Scientist: An arginine on a helix of our target, the competence protein ComFB from Bacilli, meets both chains of the starting antibody Fv.

The target is: MLTNVMENVARRALQNLIERGYDGCTCERCQNDILAIALNHLPPQYSASPAGEVYIKAKMLEDQAAVDVMQELARAMEIVREHKRHA

The starting Fv is: VH: QITLKESGPTLVKPTQTLTLTCTFSGFSVSSSILQVSWIRQPPGKALEWLALILAADMTFHNPSLKSRLTVTKDTSKNQVVLTMTNMDPVDTATYYCARQTGAFAFNYWGQGTLVTVSS VL: DIQMTQSPSSLSTSVGDRVTITCRASQGISDELAWYQQKPGKAPKLLIYEASSLYSGVASRFSGSGSGTDFTFTISSLQPEDVATYFCQQDYRGPSTFGQGTKLEIK

Here is the predicted structure of the unmutated complex.
């Protein structure tokens, strides 16, 4: 099954940051806006196998890519908190 | 090459405010990849994560301690700063600053600084 | 918060022996678990991440396995320099939490 490993990592990181006290809106729409903004600034990492997924995740943890995920999510969270599309 | 070093008082009285600094060498706190946590370890007990600061000045705190914690950066001194209010003897611990390479594990640590809270 | 429970709390064994330490999470954490070594008076050192991946520069006698709630850390052949406290860490949900540690000694 084809998967974008970057999307999976970003979704996991977003939940972690929300649970660490993000004070903006956490409704489904706002979370999707955050993910869209962040993912559009991150390179996709596709894999068609479980072994490929493990390999990509391992490289991301030893490379700067996972740090970039956290920073892009933080930037996206600030944007959505200030400019959310609903009340 | 990149190192972190905690500094601050070793003895604090109950109710006082603790201020600790994490000084970086070989790395700028103005970097777009800043990702630093404060973690403490009471003697003989488990590590406890306290707070995180990212390059966008976004900060996160352990919910159990959020009202007592502030994390900032001081670009002129190349430091990340932890402030913890209303110290109590149960807060006696070694305090570490640590940096993640990757979202999920702490691979760079400072040496730690022991803070004792006592009358 | 996700509680991390280690077993045993301490262990005394001989050089060359196989060492096994377990860590249990209070809820599923997929493979988002790390193992650290900490010597007295020193900062922790990362050994294993993502449950089973060996961190760069770490000796191959160290390994990890598991997923979900039950995780195992193994030293295939204990060396004198391995005397330390070992603990697990989850960063799957909420504030990152750590196991209480397993103190490893040589007889």
């Amino acid at each position: 099954m084809l998967t974008n490993v970057m999307e999976n990592v970003a979704r996991r990181a977003l939940q972690n940051l929300i649970e660490r006290g993000y004070d903006g809106c956490t409704c489904e729409r706002c979370q999707n806006d955050i993910l869209a903004i962040a993912l559009n600034h991150l390179p996709p990492q596709y894999s068609a196998s479980p072994a490929g997924e493990v390999y990509i995740k391992a490289k991301m943890l030893e490379d700067q890519a996972a740090v970039d995920v956290m920073q892009e999510l933080a930037r996206a969270m600030e944007i959505v908190r200030e400019h959310k599309r609903h009340a | 090459q990149i190192t972190l070093k905690e500094s601050g008082p070793t003895l604090v009285k109950p109710t006082q405010t603790l201020t600790l600094t994490c000084t970086f060498s070989g790395f700028s706190v103005s970097s777009s990849i800043l990702q630093v946590s404060w973690i403490r370890q009471p003697p003989g007990k488990a590590l406890e994560w306290l707070a995180l600061i990212l390059a966008a000045d976004m900060t996160f705190h352990n919910p159990s301690l959020k009202s007592r914690l502030t994390v900032t950066k001081d670009t002129s001194k190349n430091q990340v700063v932890l402030t913890m209010t209303n110290m109590d003897p149960v807060d006696t611990a070694t305090y570490y600053c640590a940096r993640q390479t990757g979202a999920f594990a702490f691979n760079y640590w400072g040496q730690g600084t022991l803070v004792t809270v006592s009358s | 918060d996700i509680q991390m429970t280690q077993s045993p709390s301490s262990l005394s064994t001989s050089v060359g022996d196989r060492v096994t330490i377990t860590c249990r999470a209070s809820q599923g954490i997929s493979d988002e678990l790390a193992w650290y070594q900490q010597k007295p008076g020193k900062a922790p050192k990362l050994l294993i991440y993502e449950a089973s991946s060996l961190y760069s520069g770490v000796a191959s006698r160290f390994s990890g396995s598991g997923s979900g709630t039950d995780f195992t850390f193994t030293i295939s052949s204990l060396q004198p320099e391995d005397v330390a406290t070992y603990f697990c860490q989850q960063d799957y949900r909420g504030p990152s939490t750590f196991g209480q540690g397993t103190k490893l000694e040589i007889k």

How should I read the comparisons?

Colleague: Every structure and binding effect we discuss is computed, not measured. Numbering runs sequentially along each chain, with H: and L: marking the binder's heavy and light chains. Target residues, like that arginine, Arg20, have no prefix. Each trial is compared with the incumbent, the best design so far.

Scientist: H:Thr101, in CDR-H3, grazes Leu61 and Val67. What does H:T101N do?

Colleague: Predicted affinity is about the same, so the start remains the incumbent. The asparagine hydrogen-bonds to the Leu61 backbone, but packing lost elsewhere against Ala58, Gln64 and Gln71 may offset that.

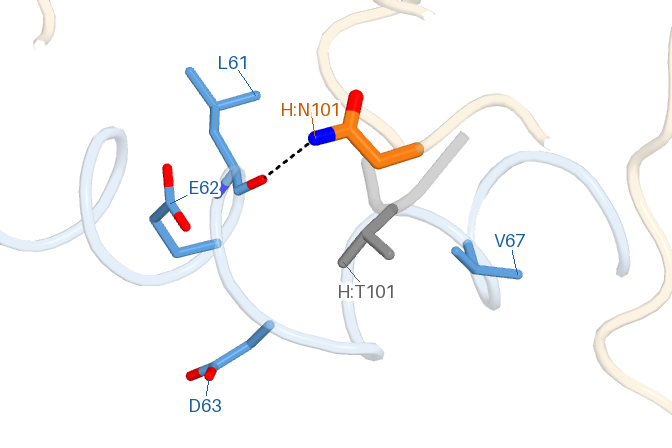
H:T101N near Leu61 and Val67, with the old side chain gray, the new one orange and target residues blue. Each close-up shows one of several predicted models, with close polar atoms joined by dashes; the description keeps to bonds found in a majority of the models.

Scientist: In the same loop, H:Gly102 just reaches Val67, and H:Ala103 brushes Leu61. What about H:G102A/H:A103F?

Colleague: That is expected to help greatly, and becomes the incumbent. H:Ala102 rests on Val69, while H:Phe103 lies against Val9, Lys57, Met60 and Leu61. The pose shifts, rearranging contacts around Gln71. Covering this largely nonpolar patch probably explains the gain, though neither mutation can be credited alone.

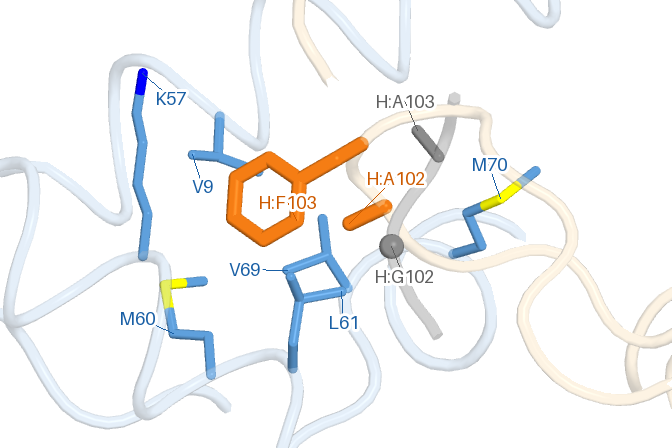
H:G102A/H:A103F among Val9, Lys57, Met60, Leu61 and Val69, with the old binder laid onto the new pose.

Scientist: H:Phe60, in CDR-H2, contacts Leu17, Arg20, Gly21 and Tyr22, and H:Ala102 now meets Val69. How does H:F60D/H:A102G fare?

Colleague: Predicted affinity is far lower, and the incumbent stays. No reliable pose emerges, so the new contacts are unknown. Swapping a broad ring for a short acid while removing a methyl group plausibly costs too much nonpolar packing.

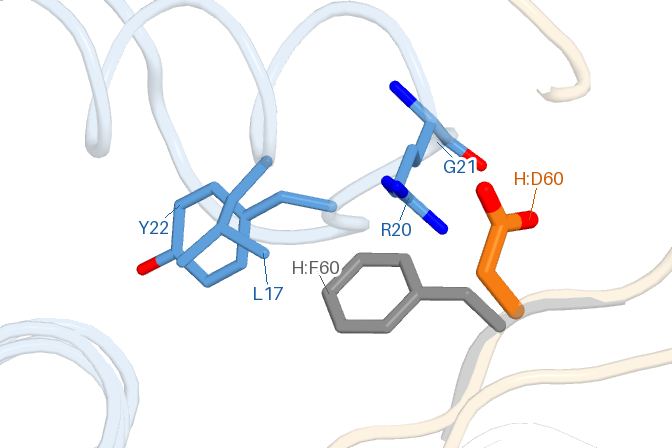
H:F60D beside Leu17, Arg20, Gly21 and Tyr22, with the variant laid onto the earlier design's pose.

Scientist: H:Leu52, also in CDR-H2, leans on Arg20. What happens with H:L52D?

Colleague: Expected binding hardly moves, so leucine stays. The aspartate keeps the packing and adds a salt bridge to Arg20. The cost of stripping water from those charges may cancel their attraction.

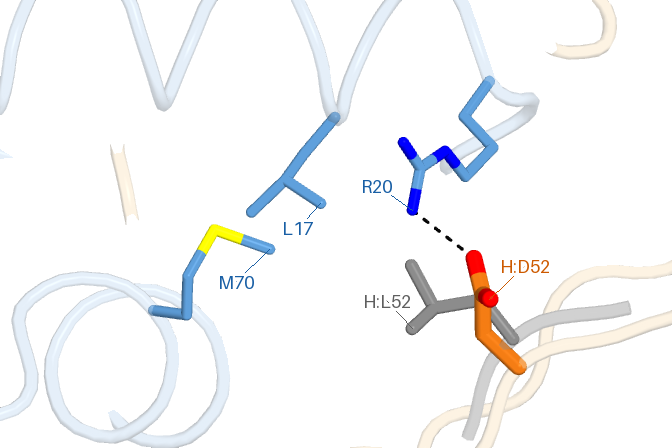
H:L52D with Leu17, Arg20 and Met70.

Scientist: In the incumbent, H:Thr101 sits against Leu61. What does H:T101N do in this setting?

Colleague: Here it is expected to help, and is carried forward. The asparagine still lies on Leu61. Elsewhere, H:Gln35 gains Met70, H:Asn107 gains Leu61, and H:Phe104 gains Arg20 while losing Ala13. Since the same mutation is neutral in the starting design, its value probably depends on the altered neighbours and pose.

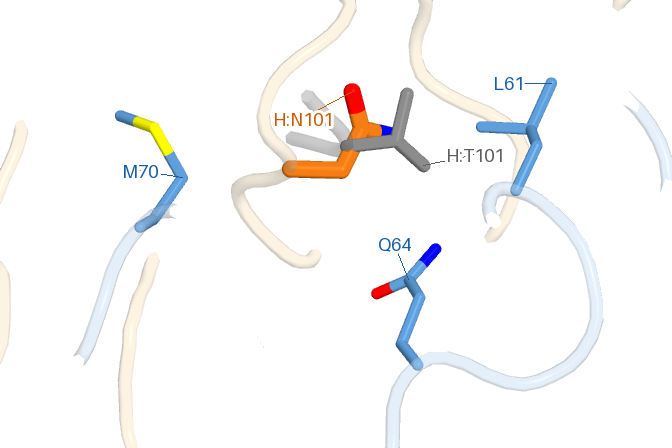
H:T101N with Leu61, Gln64 and Met70.

Scientist: H:Ala105 in CDR-H3 skims Leu61, and L:Pro95 in CDR-L3 has no lasting target contact. What about H:A105I/L:P95L?

Colleague: Predicted affinity is higher, making this the incumbent. H:Ile105 presses on Leu61, while L:Leu95 just reaches Arg20. The backbones of L:Tyr92 and L:Gly94 gain hydrogen bonds to Arg12 and Glu19 respectively, although other contacts go, including the salt bridge from L:Asp31 to Arg12. Fuller packing, a resettled light-chain loop, or both could be responsible.

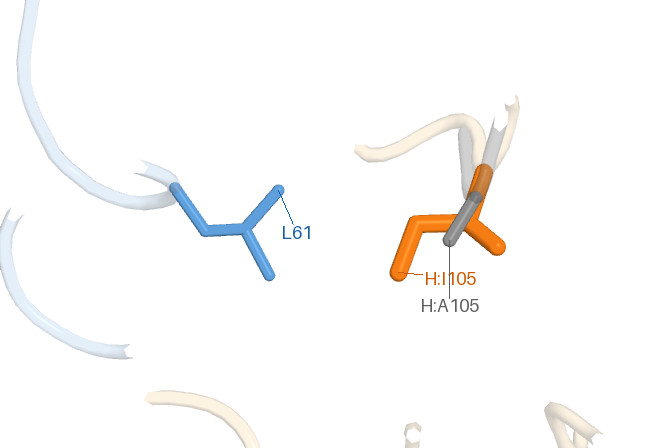
H:A105I beside Leu61.

Scientist: H:His61 in CDR-H2 grazes Arg20, while H:Phe103 touches Val9, Lys57, Met60, Leu61 and Ala66. How does H:H61N/H:F103Y compare?

Colleague: The prediction is roughly level, so neither is kept. H:Asn61 makes no stable target contact. The tyrosine retains Val9, Lys57 and Leu61 and hydrogen-bonds to the Lys57 backbone, perhaps compensating for the loss of Met60 and Ala66.

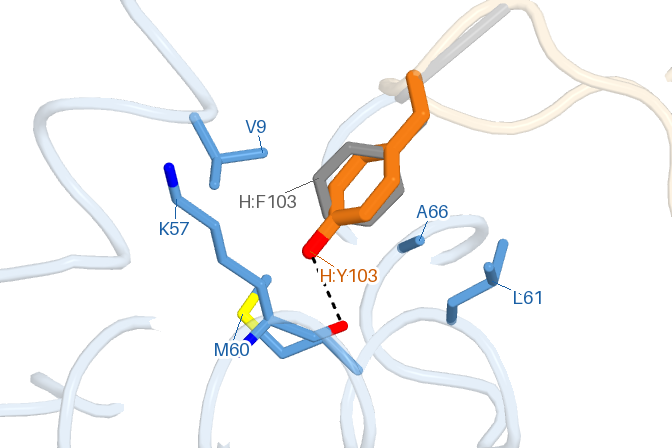
H:F103Y among Val9, Lys57, Met60, Leu61 and Ala66.

Scientist: H:Ile33 in CDR-H1 brushes Gln64, and L:Ser56 in CDR-L2 rests on Glu62. What does H:I33Q/L:S56Y do?

Colleague: The pair is expected to hurt, and is dropped. The glutamine lightly touches Ala65 and Gln71, and the tyrosine keeps Glu62. H:Gln35 and H:Arg99 gain polar contacts with Asp68, but H:Gln35 loses its hydrogen bonds to the Val67 and Gln71 backbones. That may be a poor exchange, though neither mutation is isolated.

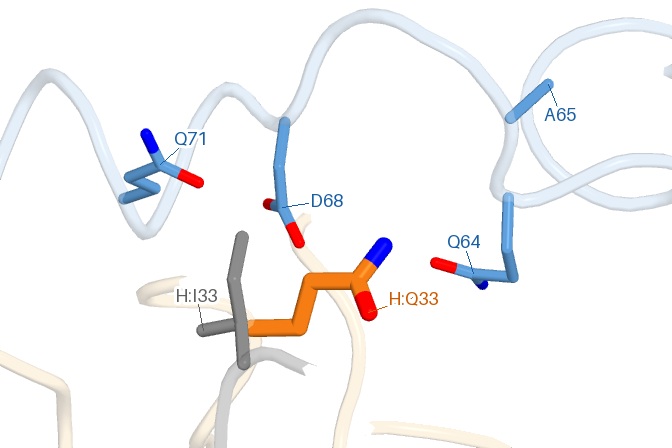
H:I33Q near Gln64, Ala65, Asp68 and Gln71.

Scientist: In CDR-L3, the L:Gly94 backbone hydrogen-bonds to Glu19, and L:Ser96 to Arg20. What about L:G94Y/L:S96R?

Colleague: Computed affinity is much lower, so the incumbent stands. The model cannot place this variant with confidence. Tyrosine may crowd a turn suited to glycine, and the new arginine may repel Arg20.

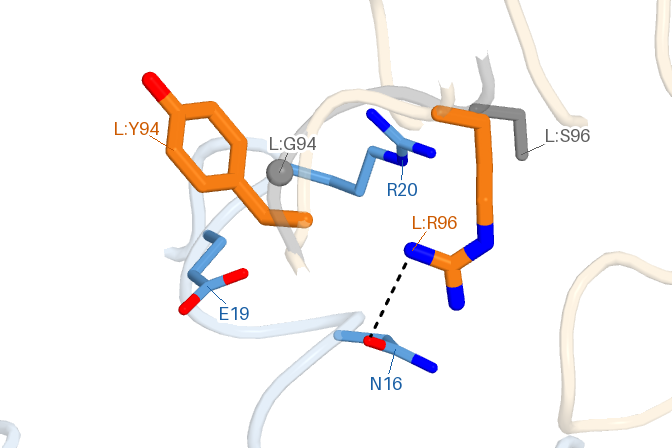
L:G94Y/L:S96R near Asn16, Glu19 and Arg20, with the variant laid onto the earlier design's pose.

Scientist: H:Ser31 in CDR-H1 has no consistent target partner, and H:Leu52 now only skims Arg20. How does H:S31D/H:L52M fare?

Colleague: It makes little predicted difference and is set aside. The aspartate grazes Gln71 and Arg75, and the methionine Leu17 and Arg20. Such glancing contacts probably add little.

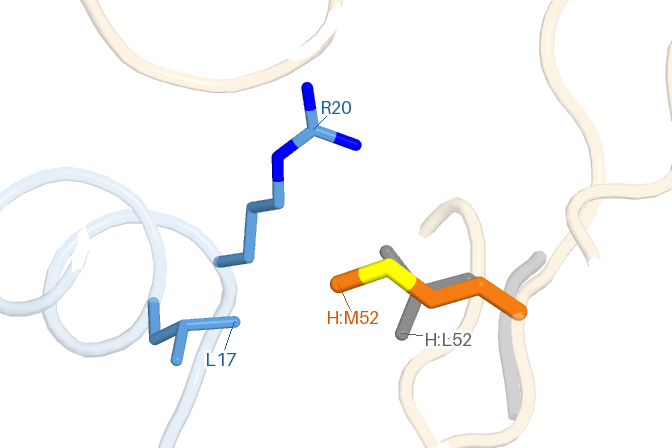
H:L52M beside Leu17 and Arg20.

Scientist: Framework residue L:Tyr49 and CDR-L2 residue L:Tyr55 both lie against Leu61. What happens with L:Y49I/L:Y55F?

Colleague: Modelled binding is similar, so both tyrosines stay. The replacements keep Leu61, with isoleucine adding Ala58 and phenylalanine Glu62. Other contacts appear too, but H:Ile105 loses its packing on Leu61, possibly balancing the gains.

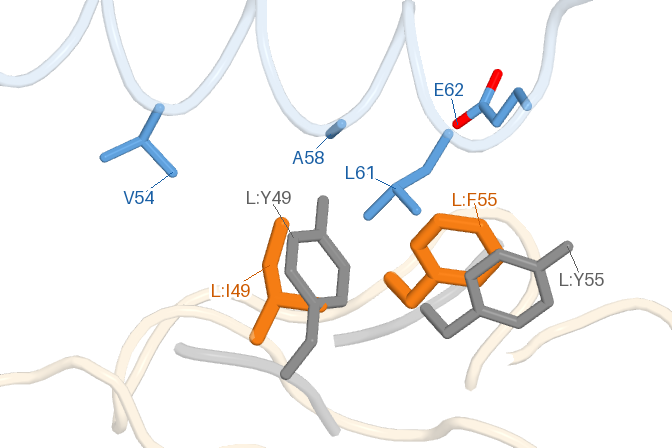
L:Y49I/L:Y55F with Val54, Ala58, Leu61 and Glu62.

Scientist: With H:Ser31 still free of the target and L:Tyr49 on Leu61, what does H:S31T/L:Y49V do?

Colleague: It is expected neither to help nor to hurt, and is not adopted. The threonine finds no steady partner, and the valine scarcely reaches Leu61, while H:Tyr108 gains a hydrogen bond to the Glu62 backbone. The L:Tyr49 ring seems dispensable.

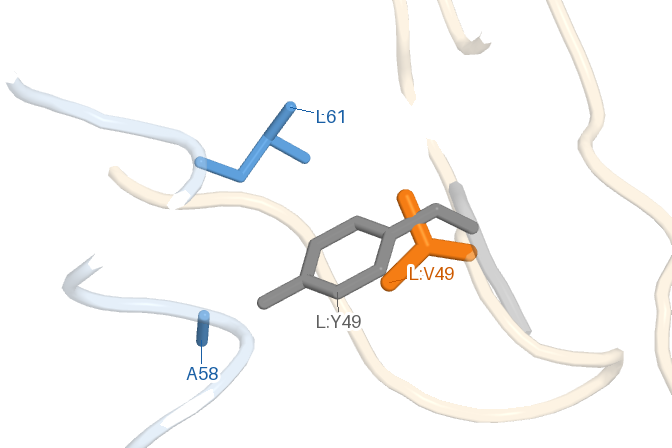
L:Y49V near Ala58 and Leu61.

Scientist: And H:S31Y alone, at that same unengaged serine?

Colleague: Predicted affinity is essentially unchanged, and serine remains. Even tyrosine makes no lasting contact, suggesting this position lies at the margin of the interface.

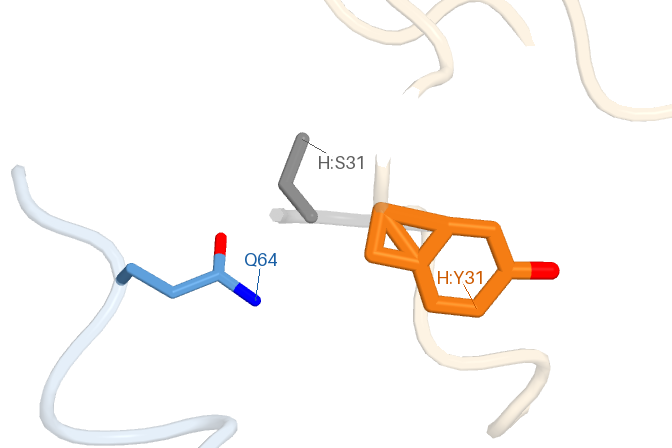
H:S31Y with Gln64.

Scientist: H:Asn107 in CDR-H3 hydrogen-bonds to the Leu61 backbone. What about H:N107V?

Colleague: The computed result is about even, leaving the incumbent in place. Valine gives up that bond and only brushes Leu61. New contacts may compensate: H:Ile33 with Val67, and H:Tyr108 and L:Tyr55 with Glu62.

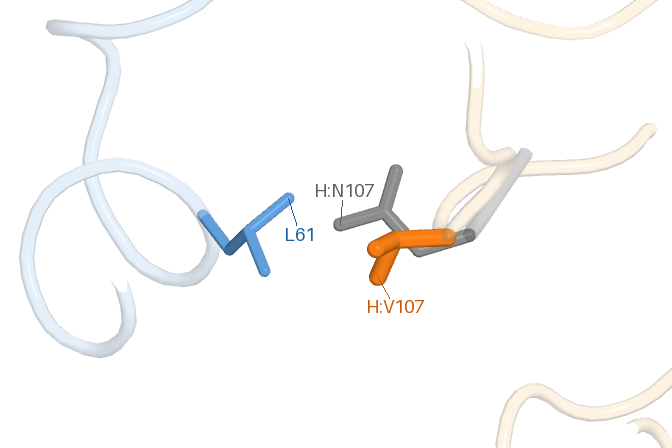
H:N107V beside Leu61.

Scientist: H:Ile33 grazes Gln64, and L:Asp91 in CDR-L3 lightly touches Arg12 and Asn16. How does H:I33G/L:D91N compare?

Colleague: Expected affinity holds about steady, and neither mutation is retained. The glycine skims Gln71, and the asparagine keeps the aspartate's faint contacts. Nearby, H:Gln35 trades its bond to the Val67 backbone for one to Asp68, but keeps Gln71. Neither original side chain appears essential.

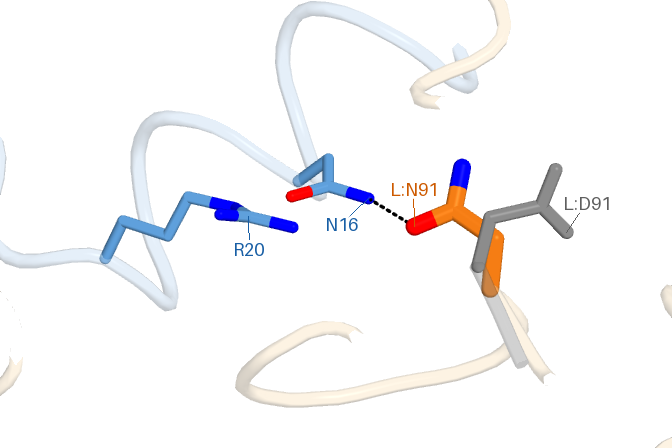
L:D91N near Asn16 and Arg20.

Scientist: Which design comes out best overall?

Colleague: The one carrying H:T101N/H:G102A/H:A103F/H:A105I/L:P95L. Its predicted affinity is far higher than the start's, and its interface is modelled with confidence.

Its sequence is: VH: QITLKESGPTLVKPTQTLTLTCTFSGFSVSSSILQVSWIRQPPGKALEWLALILAADMTFHNPSLKSRLTVTKDTSKNQVVLTMTNMDPVDTATYYCARQNAFFIFNYWGQGTLVTVSS VL: DIQMTQSPSSLSTSVGDRVTITCRASQGISDELAWYQQKPGKAPKLLIYEASSLYSGVASRFSGSGSGTDFTFTISSLQPEDVATYFCQQDYRGLSTFGQGTKLEIK

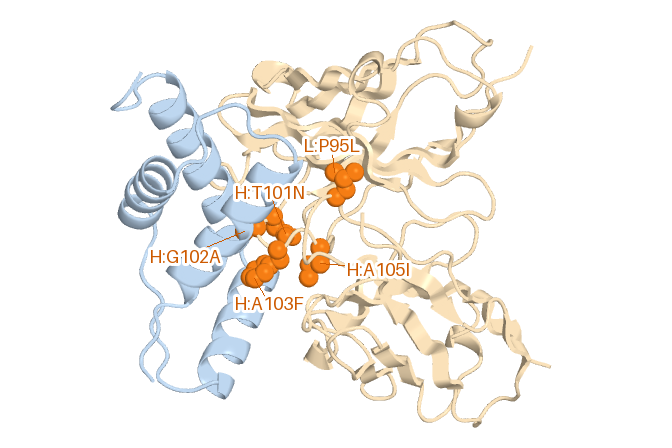
The whole final complex, with the target pale blue, the binder pale orange and side chains that differ from the start as orange spheres.

Scientist: So what does this target want from a binder?

Colleague: The predictions favor a CDR-H3 that covers the nonpolar faces of its helices. That means small H:Ala102 against Val69 and Met70, an aromatic ring like H:Phe103 among Val9, Lys57 and Leu61, and H:Phe104 spanning Ala13, Leu17 and Met70. With that loop in place, H:Asn101 is preferred to threonine, and H:Ile105 on Leu61 is favored together with L:Leu95.

Around Arg20 they favor keeping aromatic H:Phe60 and small, polar L:Ser96, with L:Gly94 and the L:Arg93 salt bridge engaging Glu19. Elsewhere, the H:Gln35 amide bonds to the target's backbone.

They disfavor removing nonpolar packing at H:Phe60 and H:Ala102 together, or adding bulk and positive charge at L:Gly94 and L:Ser96, and less strongly the H:I33Q/L:S56Y pair. An extra salt bridge to Arg20, or a different side chain at peripheral H:Ser31, brings no clear predicted gain.